Client: What is the starting design, and how does it sit on its target?

Consultant: The target is a histidine kinase/HSP90-like ATPase domain-containing protein from Pedobacter, possibly just one domain of it.

Target: MTTIKNIHPLSAVVLFDLLKREFPDYINTKLDAMLNIDFVHVYNEINVLFPDIIAGTALTISVSDQEITITDNGPDNDFKTALLEEHLTNFIQMKAG

Starting binder: SEEELIEFFSQMGVKEYIQFIERVREAVEDEEILRLFENVDRGVRRKVRERQKPEIRALFSKQ

This is the structural model for those sequences.
Amino acid sequence: MTTIKNIHPLSAVVLFDLLKREFPDYINTKLDAMLNIDFVHVYNEINVLFPDIIAGTALTISVSDQEITITDNGPDNDFKTALLEEHLTNFIQMKAG
Amino acid sequence: SEEELIEFFSQMGVKEYIQFIERVREAVEDEEILRLFENVDRGVRRKVRERQKPEIRALFSKQ
Repeated sequence: MTTIKNIHPLSAVVLFDLLKREFPDYINTKLDAMLNIDFVHVYNEINVLFPDIIAGTALTISVSDQEITITDNGPDNDFKTALLEEHLTNFIQMKAG
Repeated sequence: SEEELIEFFSQMGVKEYIQFIERVREAVEDEEILRLFENVDRGVRRKVRERQKPEIRALFSKQ
């Protein structure tokens, strides 16, 4: 679980839009890849999915006025999402500050 | 042809391709040309994604 100060602050709606528009090209450039990435926005949370790599929701972003929290939803320790979380964290820190 | 363009661009590096397609969207005003490149972009991303699947799965597997 990673916690980021929400300095801007970003609302969940605004962050969801930024993620959909910019994050895939951001991470794909970093990884030299074309990942299939989906986002689902529910209330103050954003679910991040990598359907070709990981079953179900891989990461959950929780947004408050003060903090943005990224949770690894790996169900069984059979999948490791540390690399994906690192890039997501870096992206959000660039936008929230 | 559309397929020839997809094959050509799918061999390009991902970063270089993303920069290229972004420049096309910014610079091209012709609606018909933009539609062609949107179709090409969809094809390129799908083709590269399918080619890279085994490598990407290995990268995200537990050790």

The binder's second and third helices meet the target around Asp25 and the loop from Asp32 to Asn36. Its fourth helix lies against the target's Leu35, Ile53, Leu83 and Leu84. All structures and binding outcomes here are computed, not measured.

Client: Take the starting binder as the reference. What does the first step, R45M with R49K, do?

Consultant: Arg45 forms a salt bridge with the target's Asp25, both arginines pack on Met34, and Arg49 also touches Asn36. The variant is predicted to bind far worse, with no reliable placement. Methionine cannot pair with a carboxylate, a plausible cause, though either substitution could contribute.

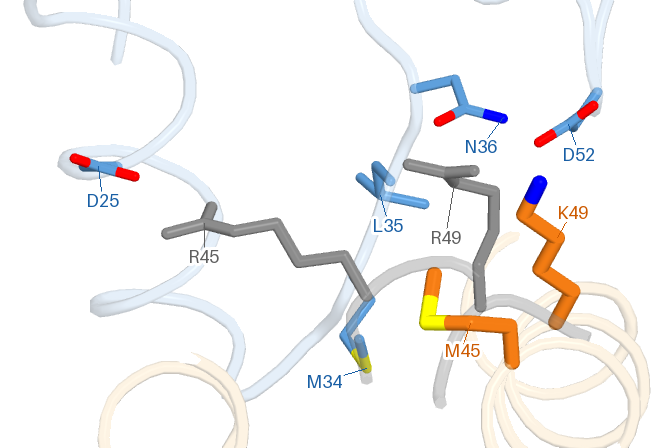
R45M and R49K near the target's Asp25, Met34 and Asn36, with old side chains gray, new ones orange and target residues blue. In every panel, a dashed line is a polar contact in that particular model; the text goes by what most predictions agree on, which may be fewer bonds.

Client: And V48I with R57N?

Consultant: Val48 rests on the target's Met34, and Arg57 hydrogen-bonds to the Asp52 backbone. Predicted binding is about the same, so the reference stays. Ile48 keeps the packing, while Asn57 only grazes Asp52, suggesting that hydrogen bond is dispensable.

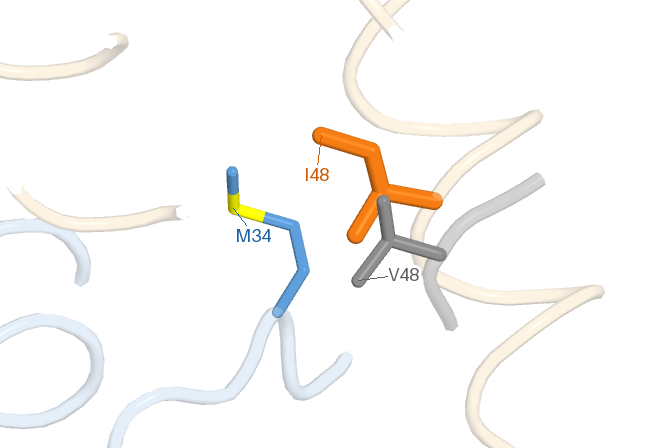
V48I beside the target's Met34.

Client: What about K53P with F60L?

Consultant: The binder's Lys53 pairs with the target's Asp52, and Phe60 lies on the target's Ile53, Leu83 and Leu84. This variant underperforms badly in silico, and its position becomes uncertain. Proline removes the charge and tends to break helices, but its effect cannot be separated from leucine's.

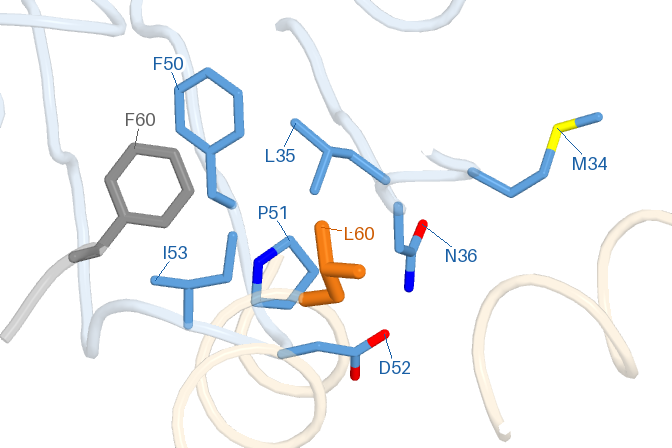
F60L, overlaid on the reference pose, with target residues including Asp52 and Ile53.

Client: K62L alone?

Consultant: Lys62 touches the target's Asn77, Asp78 and Phe79. Predicted binding hardly changes, and the reference stands. Leu62 finds no lasting contact, so this position probably contributes little.

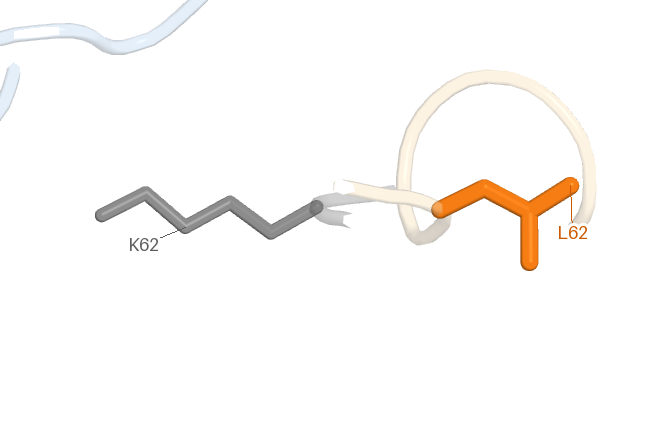
K62L, with the old binder overlaid on the new pose and no target residue near enough to draw.

Client: How do R49S and F60H fare?

Consultant: Arg49 covers the target's Met34 and Asn36, and Phe60 its hydrophobic patch around Leu83. Together the substitutions are expected to hurt greatly. No dependable complex emerges; serine may be too short, or histidine too polar for that patch.

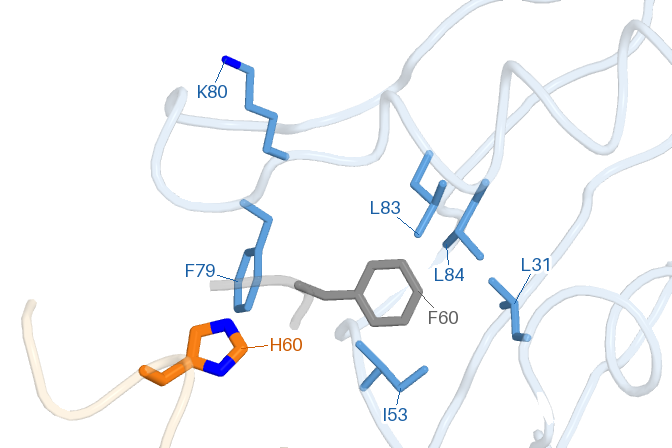
F60H, overlaid on the reference pose, near the target's Ile53, Leu83 and Leu84.

Client: And R45Q with Q52D?

Consultant: Arg45 pairs with the target's Asp25, while Gln52 hydrogen-bonds to the backbone of Asp32 and Met34. This is expected to be a much weaker binder, and its pose is unresolved. Losing a positive charge and adding a negative one probably suits this acidic surface poorly.

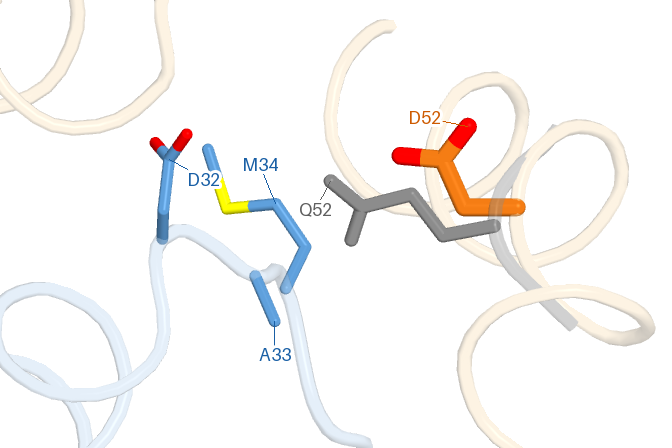
Q52D beside the target's Asp32, Ala33 and Met34.

Client: What happens with V14Y and I18N?

Consultant: Val14 nestles among the target's Asn28, Asp32, Ala33 and Met34, and Ile18 leans on Asp25. The variant is predicted to bind worse, with no trustworthy arrangement. Tyrosine may crowd the valine's niche, and asparagine offers less packing surface and favors helices less.

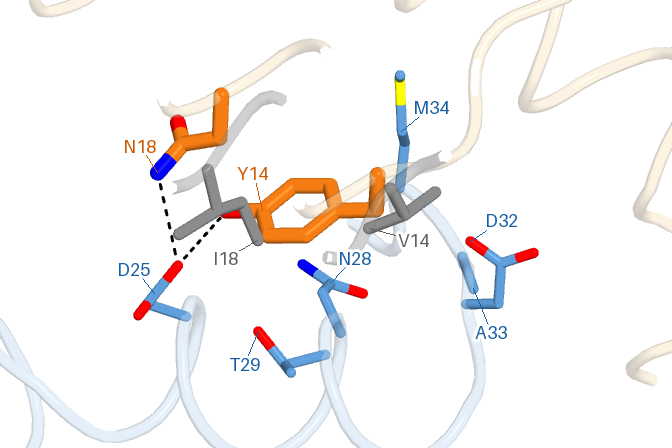
V14Y and I18N with target residues including Asp25, Asn28 and Met34.

Client: F60Y by itself?

Consultant: Phe60's ring contacts the target's Ile53, Leu83 and Leu84. Adding just a hydroxyl is expected to hurt severely, leaving the docking uncertain. That hydrophobic surface probably lacks room or a hydrogen-bond partner for it.

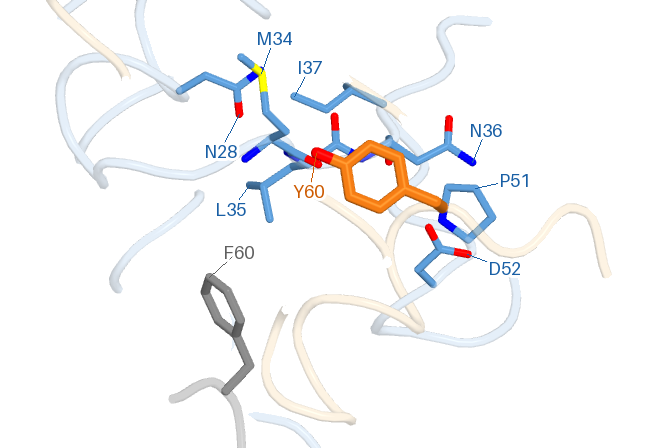
F60Y, overlaid on the reference pose, with target residues including Leu35, Pro51 and Asp52.

Client: What of G13S with K15R?

Consultant: Gly13 only brushes the target's Asp32, and Lys15 packs on Thr29. The pair outperforms in silico and becomes the reference. Ser13 remains marginal, but Arg15 hydrogen-bonds to the Thr29 backbone and engages Asp32 through packing and its own backbone. Arginine's reach and extra donors may explain the gain, though serine could also help.

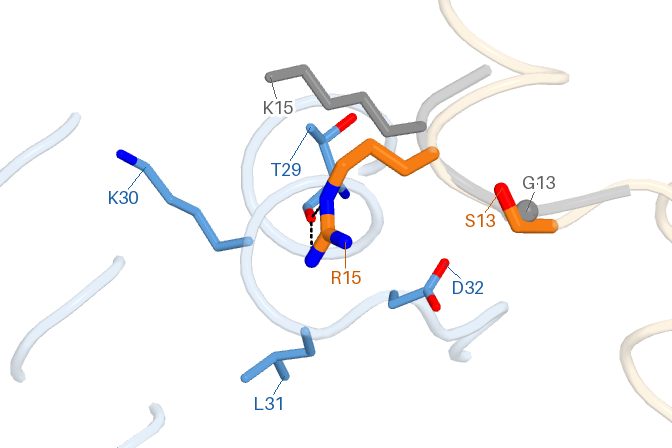
G13S and K15R beside the target's Thr29 to Asp32.

Client: From there, V14A with K53P?

Consultant: Val14 sits against the target's Asn28 and Asp32 to Met34, and Lys53 pairs with Asp52. The variant is predicted to bind much worse and has no convincing pose. Proline is again a suspect, although alanine may also underfill the valine's niche.

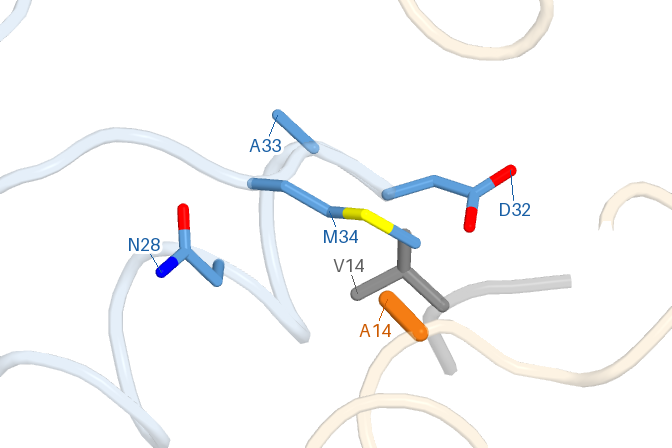
V14A near the target's Asn28, Asp32, Ala33 and Met34.

Client: And S13G with F60L?

Consultant: Ser13 skims the target's Asp32. Phe60 packs on Ile53, Leu83 and Leu84, and shares a backbone hydrogen bond with Lys80. The combination underperforms heavily in silico. Leu60 touches the target's Ile53, Lys80 and Leu83, Gly13 has no stable contact, and Val14 and Arg15 lose their backbone bonds to Asp32. That loosening may matter, but neither substitution can be singled out.

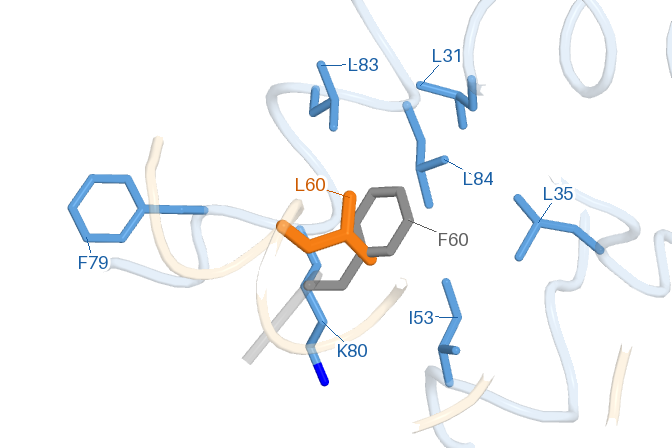
F60L among the target's Ile53, Lys80, Leu83 and Leu84.

Client: How about I18Q with R45E?

Consultant: Ile18 packs on the target's Asp25 and Asn28, and Arg45 forms the Asp25 salt bridge. A far weaker binder is expected. Gln18 merely grazes Met34, Glu45 keeps only its Met34 packing, and Arg15 leaves Thr29. Replacing attraction to Asp25 with a like charge probably adds to the cost of the lost packing.

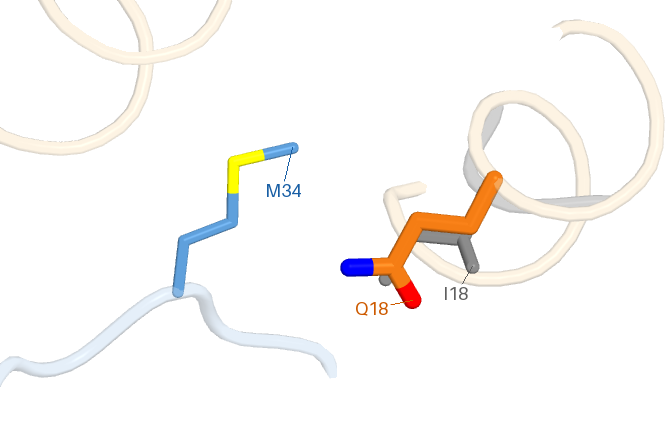
I18Q near the target's Met34, with the old binder overlaid on the new pose.

Client: What does E22Q do?

Consultant: Glu22 places a negative charge close to the target's Asp25. The substitution is expected to help, and the variant becomes the reference. Gln22 hydrogen-bonds to Asp25, so a similarly sized neutral amide apparently turns repulsion into a favorable contact.

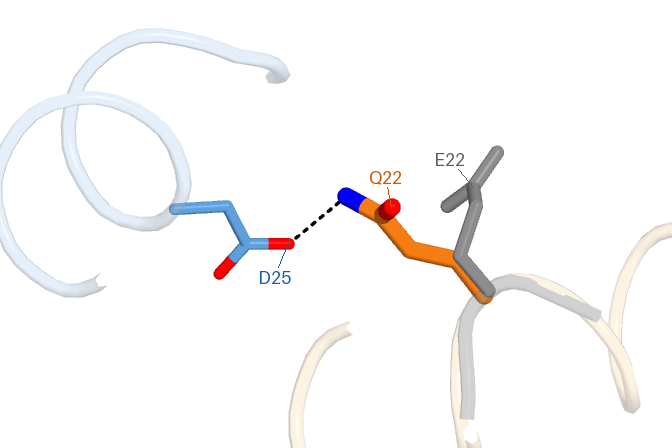
E22Q beside the target's Asp25.

Client: And L59I with F60L?

Consultant: Leu59 has little contact beyond brushing the target's Lys80. Phe60 bonds to that residue's backbone and packs on Leu31, Ile53, Leu83 and Leu84. The variant is predicted to bind better and takes over as the reference. Ile59 grazes Ala33, and Leu60 packs on the target's Ile53 and Lys80. The binder's Gln63 now covers Leu31 and Leu83, while Arg15 gains a bond to the Lys30 backbone. These additions may compensate for the missing ring. Given the earlier F60L variants, leucine's value seems to depend on its context.

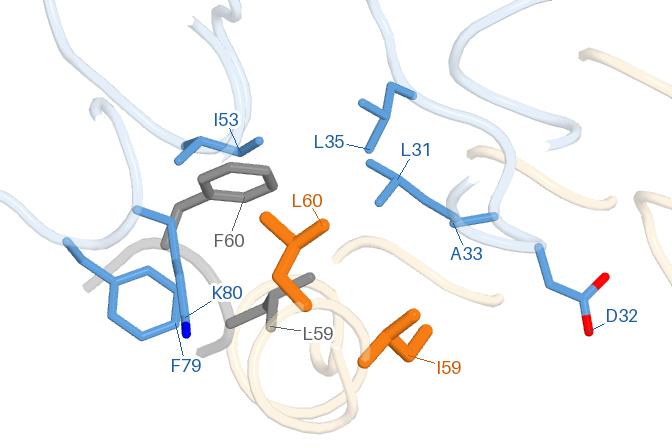
L59I and F60L near the target's Ala33, Ile53 and Lys80, with the old binder overlaid on the new pose.

Client: What about Q52L with I56L?

Consultant: Gln52 hydrogen-bonds to the target's Met34 backbone, and Ile56 packs on Leu35 and Ile53. In silico, this underperforms by a wide margin, with no well-defined complex. Leucine cannot make glutamine's side-chain bond, and its different branching may fit poorly at 56.

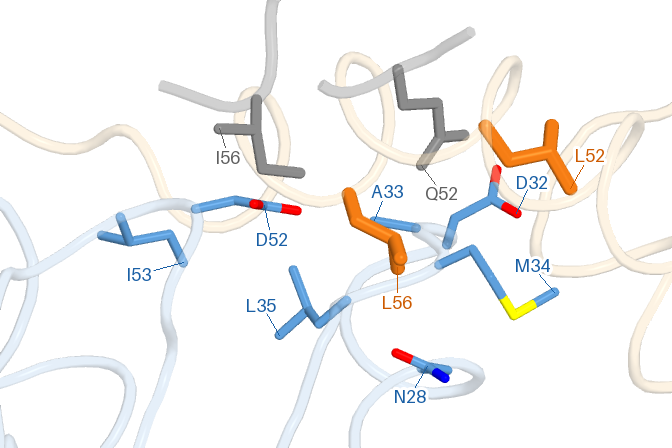
Q52L and I56L, overlaid on the reference pose, near the target's Met34, Leu35 and Ile53.

Client: And I56L with R45I?

Consultant: Ile56 contacts the target's Leu35 and Ile53, while Arg45 contacts Asp25 and Met34. These substitutions are expected to hurt sharply, and the placement is again unreliable. Isoleucine cannot supply the salt bridge, but I56L recurs here too, so the blame remains unassigned.

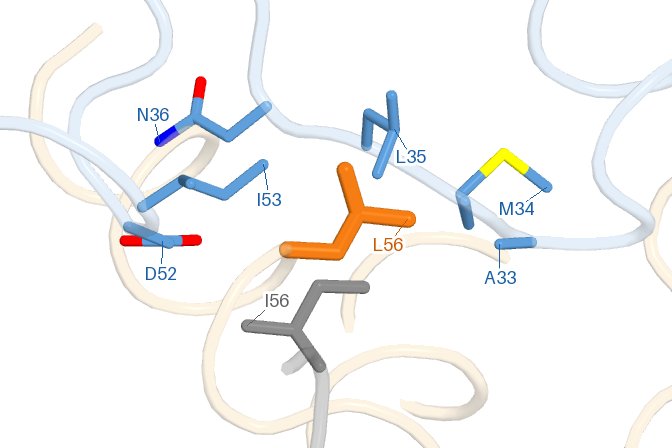
I56L, overlaid on the reference pose, near the target's Leu35 and Ile53.

Client: L60R alone?

Consultant: Leu60 rests on the target's Ile53 and Lys80. The variant is predicted to bind far worse. Arg60 makes no consistent contact, the binder shifts, and Arg15 loses its bonds to Lys30 and Asp32. A charge is probably unwelcome between a hydrophobic side chain and a lysine.

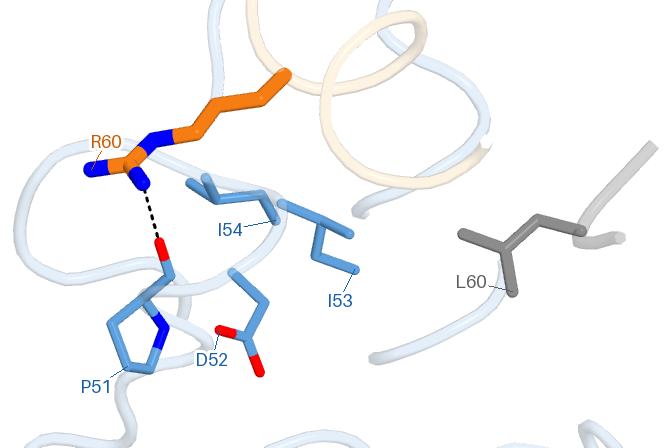
L60R near the target's Pro51 to Ile54, with the old binder overlaid on the new pose.

Client: What about K53R with R57V?

Consultant: Lys53 pairs with the target's Asp52, and Arg57 now hardly reaches the target's Ile53. The variant performs about equally in silico, so the reference is unchanged. Arg53 preserves the salt bridge, suggesting either positive residue serves. Val57 packs on Phe79 and Lys80, but the added contacts bring no clear gain.

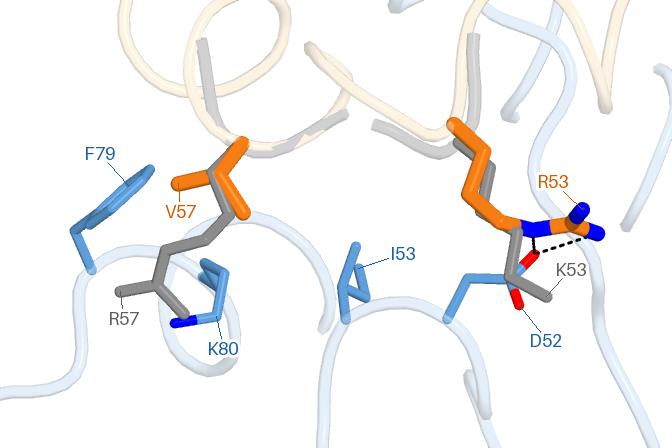
K53R and R57V with the target's Asp52, Ile53, Phe79 and Lys80.

Client: Which design comes out best overall?

Consultant: The one carrying G13S, K15R, E22Q, L59I and F60L. It is expected to be a far stronger binder than the start, and its interface is modeled with confidence.

Final binder: SEEELIEFFSQMSVREYIQFIQRVREAVEDEEILRLFENVDRGVRRKVRERQKPEIRAILSKQ

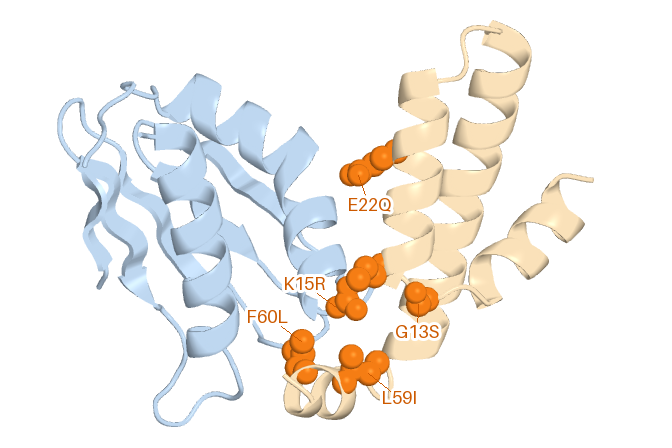
The whole final complex, with the target pale blue, the binder pale orange and side chains that differ from the start as orange spheres.

Client: So what does this target want from a binder?

Consultant: Around the target's Asp25, the predictions favor positive Arg45, neutral hydrogen-bonding Gln22 and the packing of Ile18. Along its stretch from Thr29 to Asn36, they favor Arg15 and Gln52 bonding to backbone, compact hydrophobic residues at 14 and 48, and Arg49 against Asn36. The target's Asp52 suits lysine or arginine at binder position 53. Its hydrophobic surface suits Ile56 and a nonpolar residue at 60: phenylalanine, or leucine alongside Ile59, with Gln63 covering Leu31 and Leu83. Positions 57 and 62 appear more forgiving.

The predictions argue most directly against glutamate at 22 and tyrosine or arginine at 60. They also disfavor replacing Arg45, Val14, Gln52 or Ile56, or putting proline at 53, although that evidence comes only from paired substitutions.